# A nanobody against a Thermoproteaceae nucleotidyl transferase domain

The starting design was a 122-residue nanobody, modelled with its three CDR loops and part of its framework against a polymerase nucleotidyl transferase domain-containing protein from Thermoproteaceae. All structures and binding effects described here were computed, and none was measured.

Target sequence: MYFRKTLLKMHSEIETWIKRLCEQGYTVVLFGSRARGEARIDSDWDVVVIGEEAPEPPPNDLAQVHYATPNEAEALVRDFNTIFIDAFYEGKLLCGNADLYSRLKKLAEATTRGLVKTKDGWMPASLPGK

Starting nanobody: EVQLVESGGGVVQPGGSLRLSCAASGFTIPPYTMYWYRQAAGIERELIASISDRGRASYVDSVKGRFTISRDNSENTMYLQMNSLRAEDTGLYYCAAILFGISDPKGIDEYWGQGTLVTVSS

Modelled complex:
């Protein structure tokens, strides 16, 4: 009960912080277990924040924040950074630039062509050579 | 029961206009970000426009300047005004609502409509 009450307050703080980022014009993408519908109450908030300047830091440690500029985000997806690949493969746009999100999602789909997401990471849909 | 119901689809000629509606029941749209997606036959559903709870709209480049998303919170309804329609706009149009926050501390609330068909043909 006491632990649950603290978690609910932390969630409320994160929601408020995300709404401030949205008002400031950032693009915010939720990914990870919460985006997949697999989260527990104590699961992290995994977010990518895209903008020209670094955002204010999150209000508590439940938020795992990954910042990039638009150009950096594109490079991270193209170069198979797994956090940014996951964000645009499975993620949900919470606010911001719909065109940027759509372009990065298409790039992530192109970069993962022939792969499947498993519990052990991104793997070929079939083993090469056999 | 929570529902999103799209309406306003139909058959139009290239250059024509349609206005889609997305009416919500069983919940109120003010705290939700609302979305329009479209799906052409044989391809994945794609995001085309979004509108935040504060009314900030964003569009993909292929529809920018031709489509306008809006919301009327008092009518619990979102709209998509589609002008200068092209053949490539043909598809099934879905509305969606996403609430991120504390209503479900294990995830996010996400609702989808059943879609309304738009056919642009000469």
């Amino acid at each position: 009960m006491y632990f649950r009450k603290t978690l609910l307050k932390m969630h409320s703080e994160i929601e408020t912080w995300i709404k401030r980022l949205c008002e400031q014009g950032y693009t915010v993408v939720l990914f990870g277990s919460r985006a997949r519908g697999e989260a527990r109450i104590d699961s992290d908030w995994d977010v990518v924040v895209i903008g020209e300047e670094a955002p204010e830091p999150p209000p508590n440690d439940l938020a795992q924040v990954h910042y990039a500029t638009p150009n950096e985000a594109e490079a991270l997806v193209r170069d198979f950074n797994t956090i940014f690949i996951d964000a645009f493969y499975e993620g949900k746009l919470l606010c911001g630039n719909a065109d940027l999100y759509s372009r990065l999602k298409k790039l992530a789909e192109a970069t993962t062509r022939g792969l499947v997401k498993t519990k052990d990471g991104w793997m070929p849909a079939s083993l090469p050579g056999k | 029961e929570v529902q999103l119901v799209e309406s306003g689809g139909g058959v139009v000629q290239p250059g024509g206009s349609l206005r889609l509606s997305c009416a919500a029941s069983g919940f109120t749209i003010p705290p939700y970000t609302m979305y329009w997606y479209r799906q052409a036959a044989g391809i994945e559903r794609e995001l085309i426009a979004s509108i935040s709870d504060r009314g900030r709209a964003s569009y993909v480049d292929s529809v920018k300047g031709r489509f306008t998303i809006s919301r009327d919170n008092s009518e619990n309804t979102m709209y998509l005004q589609m002008n200068s329609l092209r053949a490539e706009d043909t598809g099934l149009y879905y509305c969606a609502a996403i609430l991120f926050g504390i209503s479900d501390p294990k995830g996010i609330d996400e609702y989808w409509g059943q879609g309304t068909l738009v056919t642009v043909s000469s």

Residues are numbered sequentially along each chain, without an antibody numbering scheme. In CDR3, Phe100 lay against the target's Glu15, Ile18, Trp45 and Leu94. The binder's Thr33, Tyr35 and Ser58 hydrogen-bonded to the target backbone between Leu93 and Ala98, while its Glu46, Arg54 and Glu110 formed salt bridges with the target's Lys106, Glu23 and Lys92, respectively. Each mutant was made from the best design so far and compared with it.

## CDR3 and the edge of CDR2

Changing glycine 101 to phenylalanine in CDR3 was predicted to diminish binding. The glycine had only grazed the target's Glu15 and Trp45. With the ring added, the nanobody could not be placed reliably, and the edit was dropped.

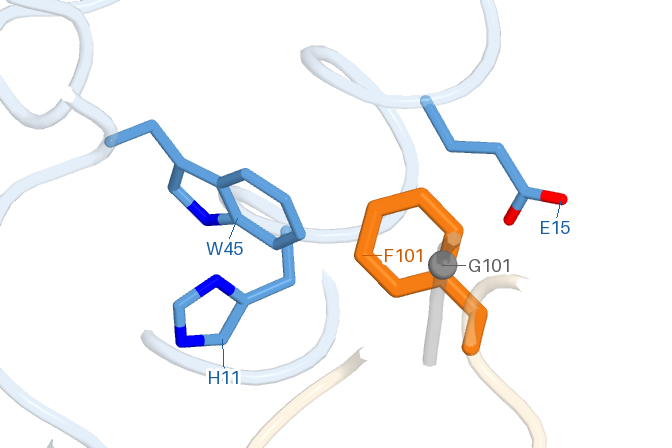
Glycine 101 to phenylalanine near the target's His11, Glu15 and Trp45, with the old residue gray, the new one orange and target residues blue. Each close-up shows one of several predicted models, with close polar atoms joined by dashes; the text goes by what most predictions agree on, which may be fewer bonds.

Serine 58 to valine, in CDR2, was computed to be strongly unfavorable. Serine had hydrogen-bonded to the backbone of the target's Gly96 and Ala98. Valine has no hydroxyl to do that job, which may explain the result, although its own position was uncertain.

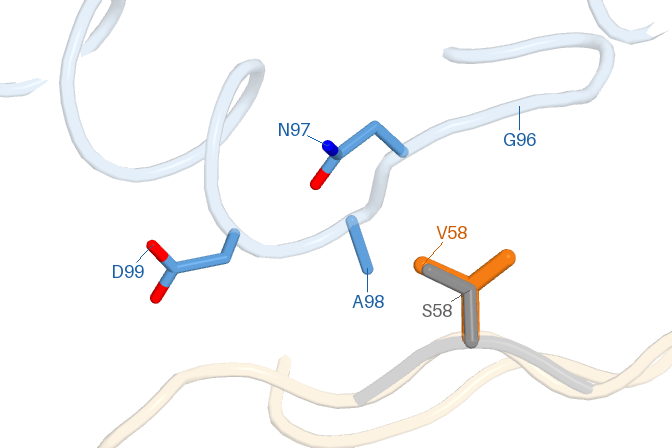
Serine 58 to valine, laid onto the earlier pose beside the target's Gly96 through Asp99.

A mutant with glycine 101 changed to histidine was predicted to bind worse. Glycine's light touch on the target's Glu15 and Trp45 gave way to an unreliable model, suggesting that a polar ring was no easier to accommodate than a nonpolar one.

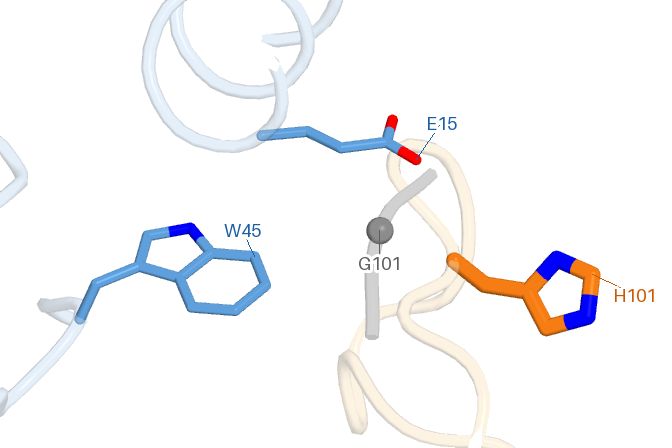
Glycine 101 to histidine beside the target's Glu15 and Trp45.

Aspartate 104 to threonine, also in CDR3, was predicted to boost binding and was carried forward. Neither residue touched the target consistently, so direct contacts did not explain the gain. Elsewhere, the binder's Glu44 and Val60 settled against the target's Glu109 and Asp99, while its Pro105 left the target's Ile41.

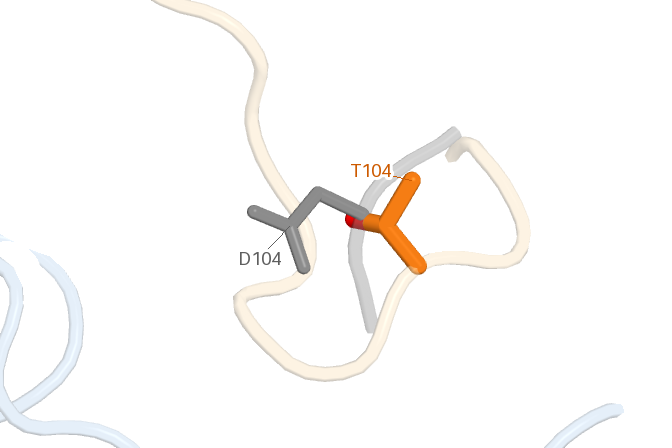
Aspartate 104 to threonine, with no target residue near enough to draw.

## CDR3 around the target's Leu30 and Trp45

Changing isoleucine 108 to methionine was predicted to diminish binding sharply. Isoleucine had rested on the target's Leu30, and the mutant had no dependable placement. Methionine is also hydrophobic, but its longer, more flexible chain may have been a poor substitute for a compact, branched one.

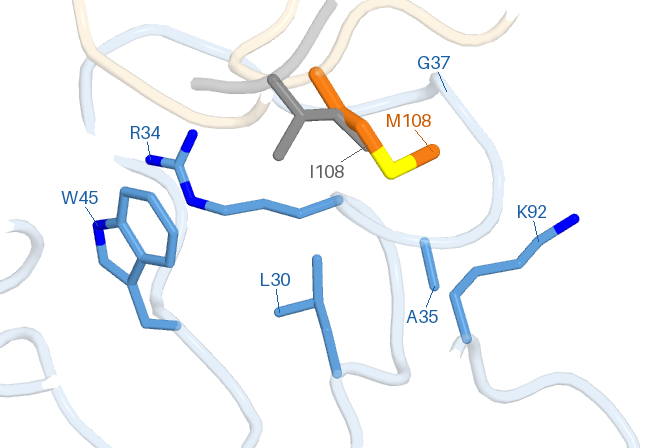
Isoleucine 108 to methionine among the target's Leu30, Arg34, Ala35, Trp45 and Lys92.

One mutant combined phenylalanine 100 to tryptophan with glycine 101 to asparagine, and it was predicted to bind much worse. Phenylalanine had contacted the target's Glu15, Ile18, Lys19, Trp45 and Leu94, but the new contacts could not be trusted. This mutant alone could not show which edit was responsible, and it was set aside.

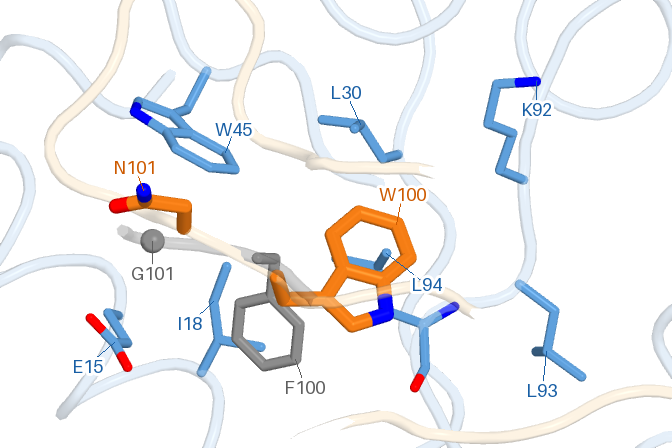
Phenylalanine 100 to tryptophan and glycine 101 to asparagine, laid onto the earlier pose near the target's Glu15, Ile18, Trp45 and Leu94.

Isoleucine 108 to phenylalanine was computed to be highly unfavorable. In place of isoleucine's contact with the target's Leu30, there was again no convincing arrangement. Together with methionine, this suggested that the position needed a particular shape as well as hydrophobicity.

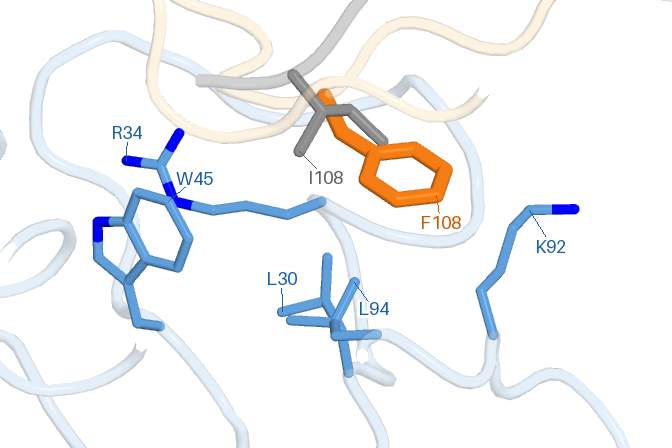
Isoleucine 108 to phenylalanine near the target's Leu30, Trp45 and Lys92.

On its own, phenylalanine 100 to tryptophan was predicted to boost binding greatly, and this mutant became the best design so far. Tryptophan met the same target residues as before: Glu15, Ile18, Lys19, Trp45 and Leu94. Its larger ring may have covered more of this patch, where hydrophobic side chains sit beside the carbon stems of charged ones. The result also pointed to the binder's Asn101 as the liability in the earlier pair.

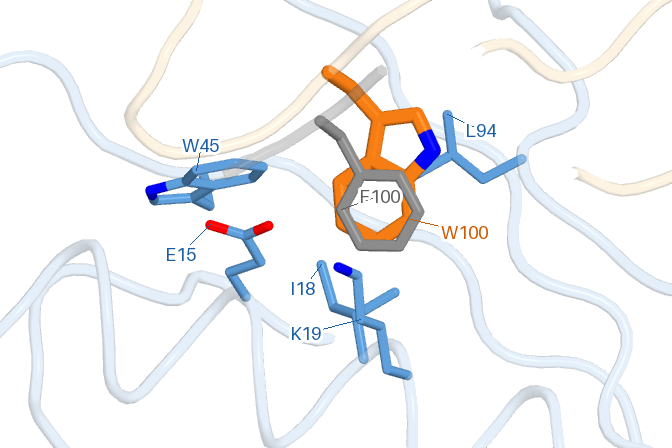
Phenylalanine 100 to tryptophan against the target's Glu15, Ile18, Lys19, Trp45 and Leu94.

## CDR1 and CDR2 along the target's strand

Serine 52 to threonine in CDR2 and aspartate 109 to glutamate in CDR3 were together computed to be favorable, and both were kept. Threonine, with its extra methyl group, reached the target's Cys95, whereas serine had made no lasting contact. Binder position 109 lacked a steady partner before and after, though neighboring Ile108 gained contact with the target's Ala35. Neither edit was tested alone, so the credit could not be divided.

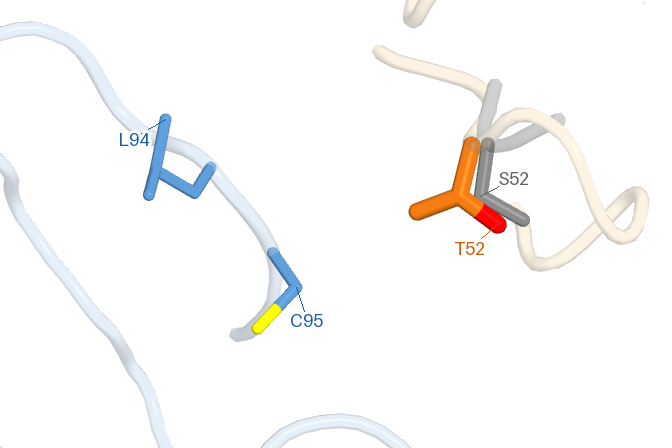
Serine 52 to threonine beside the target's Leu94 and Cys95.

With threonine 33 changed to isoleucine in CDR1, the nanobody was predicted to bind better, and the edit was retained. By this stage threonine only brushed the target's Leu94. Isoleucine packed against it, a hydrophobic pairing that plausibly supplied the gain. The binder's Lys106 also met the target's Gly37, while its Asp53 lost a salt bridge to the target's Lys19.

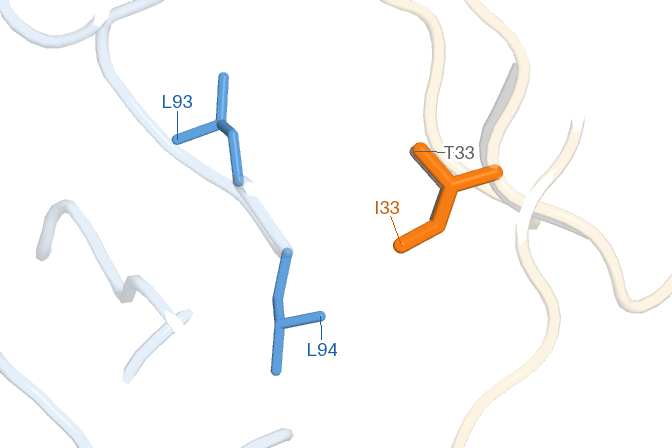
Threonine 33 to isoleucine beside the target's Leu93 and Leu94.

Serine 58 to glutamine was predicted to diminish binding severely. Glutamine lay against the target's Gly96 and Asn97 but lost serine's hydrogen bonds to the backbone of Gly96 and Ala98. Contacts with the target's Cys95, Lys92 and Gly37 disappeared too. Although polar, glutamine was probably too long to bond where the short serine could.

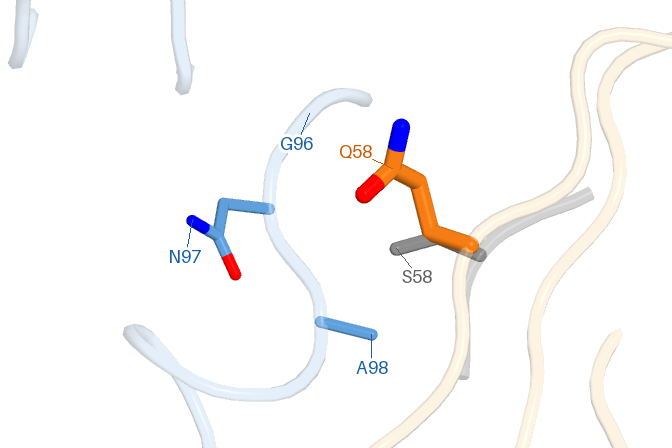
Serine 58 to glutamine at the target's Gly96, Asn97 and Ala98.

## Hydrophobic side chains on the helix and strand

Isoleucine 102 to valine, in CDR3, was computed to be roughly neutral, so isoleucine stayed. Both rested on the target's helix at His11 and Ser12 and hydrogen-bonded through their backbone to its Glu15. Isoleucine's extra carbon apparently added little.

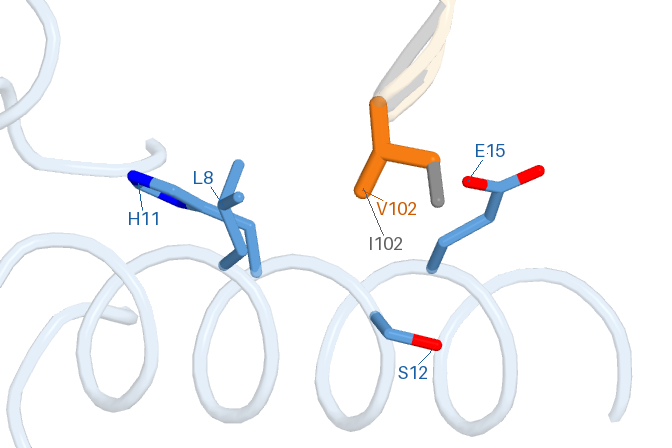
Isoleucine 102 to valine along the target's Leu8, His11, Ser12 and Glu15.

The mutant changing isoleucine 33 to leucine was predicted to bind worse. Leucine still touched the target's Leu94, but contacts elsewhere with its Cys95 and Gly37 were traded for ones with Lys19, Glu23 and Lys92. Moving the side chain's branch point may have shifted how the nanobody sat on the strand.

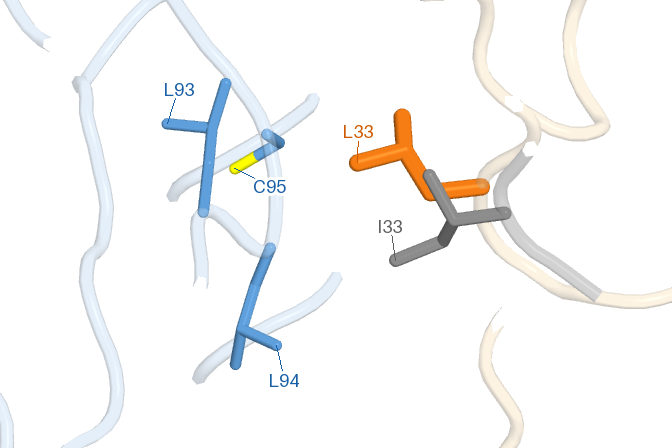
Isoleucine 33 to leucine beside the target's Leu93, Leu94 and Cys95.

Reverting tryptophan 100 to phenylalanine left predicted binding about the same, and tryptophan was retained. The smaller ring lost the target's Glu15 but kept Ile18, Lys19, Trp45 and Leu94. These contacts did not explain why tryptophan's large earlier advantage had vanished. It may have depended on the rest of the sequence, or been overestimated.

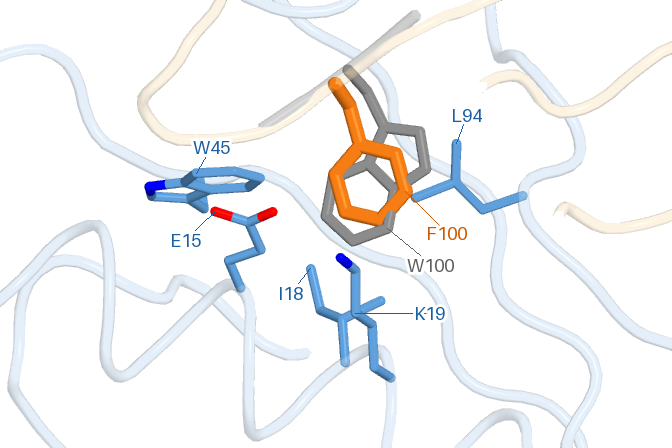
Tryptophan 100 to phenylalanine against the target's Glu15, Ile18, Lys19, Trp45 and Leu94.

## The CDR3 backbone

Glycine 107 to threonine was computed to be very unfavorable. Glycine had skimmed the target's Leu30, Arg34 and Ala39, and threonine skimmed only Arg34 and Ala39. Next door, the binder's Lys106 lost its backbone hydrogen bonds to the target's Glu38 and Ala39. Glycine can adopt backbone angles that threonine resists, and the two loops may have needed these to pair up.

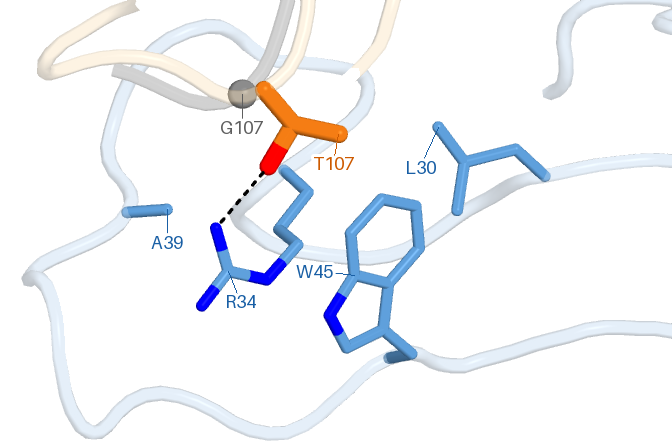
Glycine 107 to threonine near the target's Leu30, Arg34, Ala39 and Trp45.

Changing glycine 101 to valine was predicted to diminish binding greatly. Valine did not keep even glycine's faint contact with the target's Glu15 and Trp45. Amid other rearrangements, the binder's Ile102 lost its backbone hydrogen bond to that glutamate, suggesting that the branched side chain had displaced the loop.

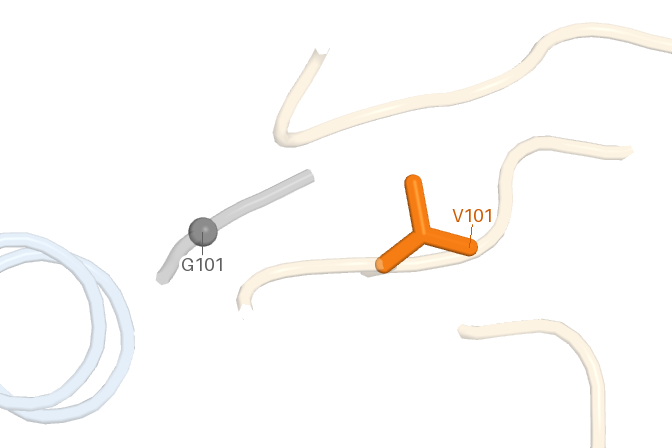
Glycine 101 to valine, with the old binder laid onto the new pose and no target residue near enough to draw.

The glycine 101 to lysine mutant was predicted to bind far worse. Despite its positive charge, lysine only grazed the target's Glu15 and formed no salt bridge. The light contact with the target's Trp45 disappeared, as did the hydrogen bond from the binder's Ile102 backbone to the glutamate.

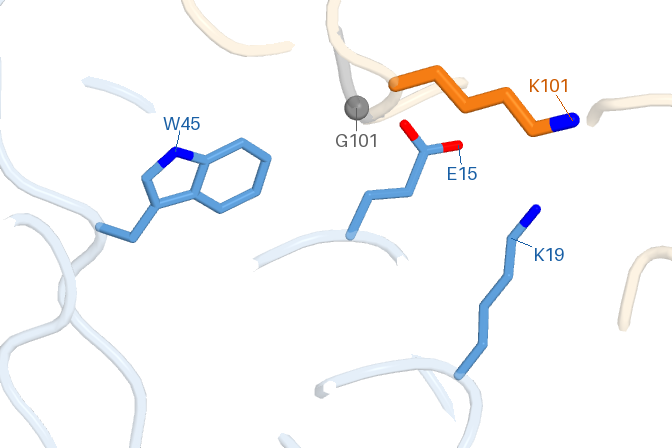
Glycine 101 to lysine near the target's Glu15, Lys19 and Trp45.

Glycine 101 to tyrosine was computed to be strongly unfavorable. Where glycine had brushed the target, tyrosine found no steady partner, and the binder's Ile102 and Thr52 lost the target's His11 and Cys95. New contacts elsewhere did not compensate. Since aromatic, aliphatic, polar and charged replacements all fared poorly, this position probably depended on glycine's small size or backbone freedom.

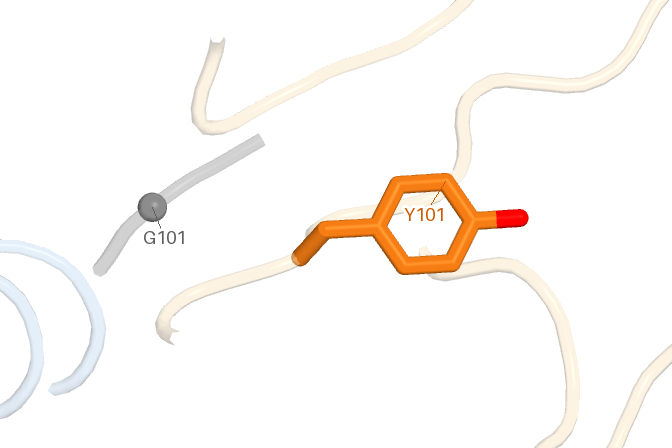
Glycine 101 to tyrosine, with the old binder laid onto the new pose and no target residue within drawing range.

## The whole interface

The best design overall carried threonine 33 to isoleucine, serine 52 to threonine, phenylalanine 100 to tryptophan, aspartate 104 to threonine and aspartate 109 to glutamate. It was predicted to bind far better than the starting design, and its interface was modelled with confidence.

Its sequence: EVQLVESGGGVVQPGGSLRLSCAASGFTIPPYIMYWYRQAAGIERELIASITDRGRASYVDSVKGRFTISRDNSENTMYLQMNSLRAEDTGLYYCAAILWGISTPKGIEEYWGQGTLVTVSS

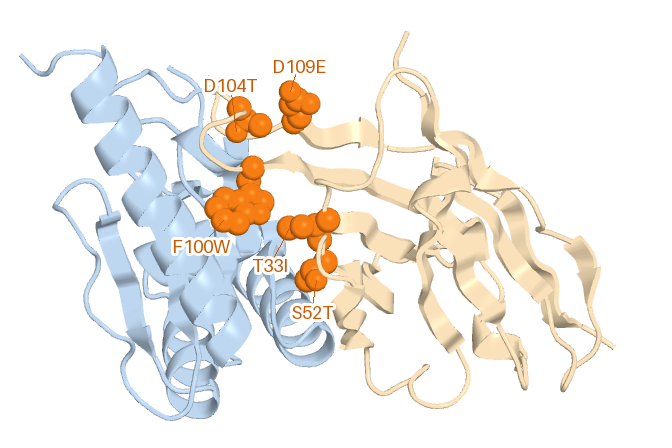
The whole final complex, with the target pale blue, the binder pale orange and side chains that differ from the start as orange spheres.

The predictions favored a binder with a large aromatic residue at position 100, covering the target's Ile18, Trp45 and Leu94, although tryptophan's edge over phenylalanine was inconsistent. They favored isoleucine at binder position 33 against the target's Leu94, isoleucine at 108 near the target's Ala35 and Lys92, and either isoleucine or valine at 102 on the target's helix. The binder's Thr104 helped without a steady contact, and its Thr52 and Glu109 were supported only as a pair. The surrounding salt bridges in the final complex were never tested directly.

Small residues mattered too. The predictions favored serine at binder position 58, whose short hydroxyl reached the target backbone, and glycine at 101 and 107, each beside a residue that hydrogen-bonded through its own backbone. They argued against adding bulk at these three positions, against leucine at 33, and against methionine or phenylalanine at 108.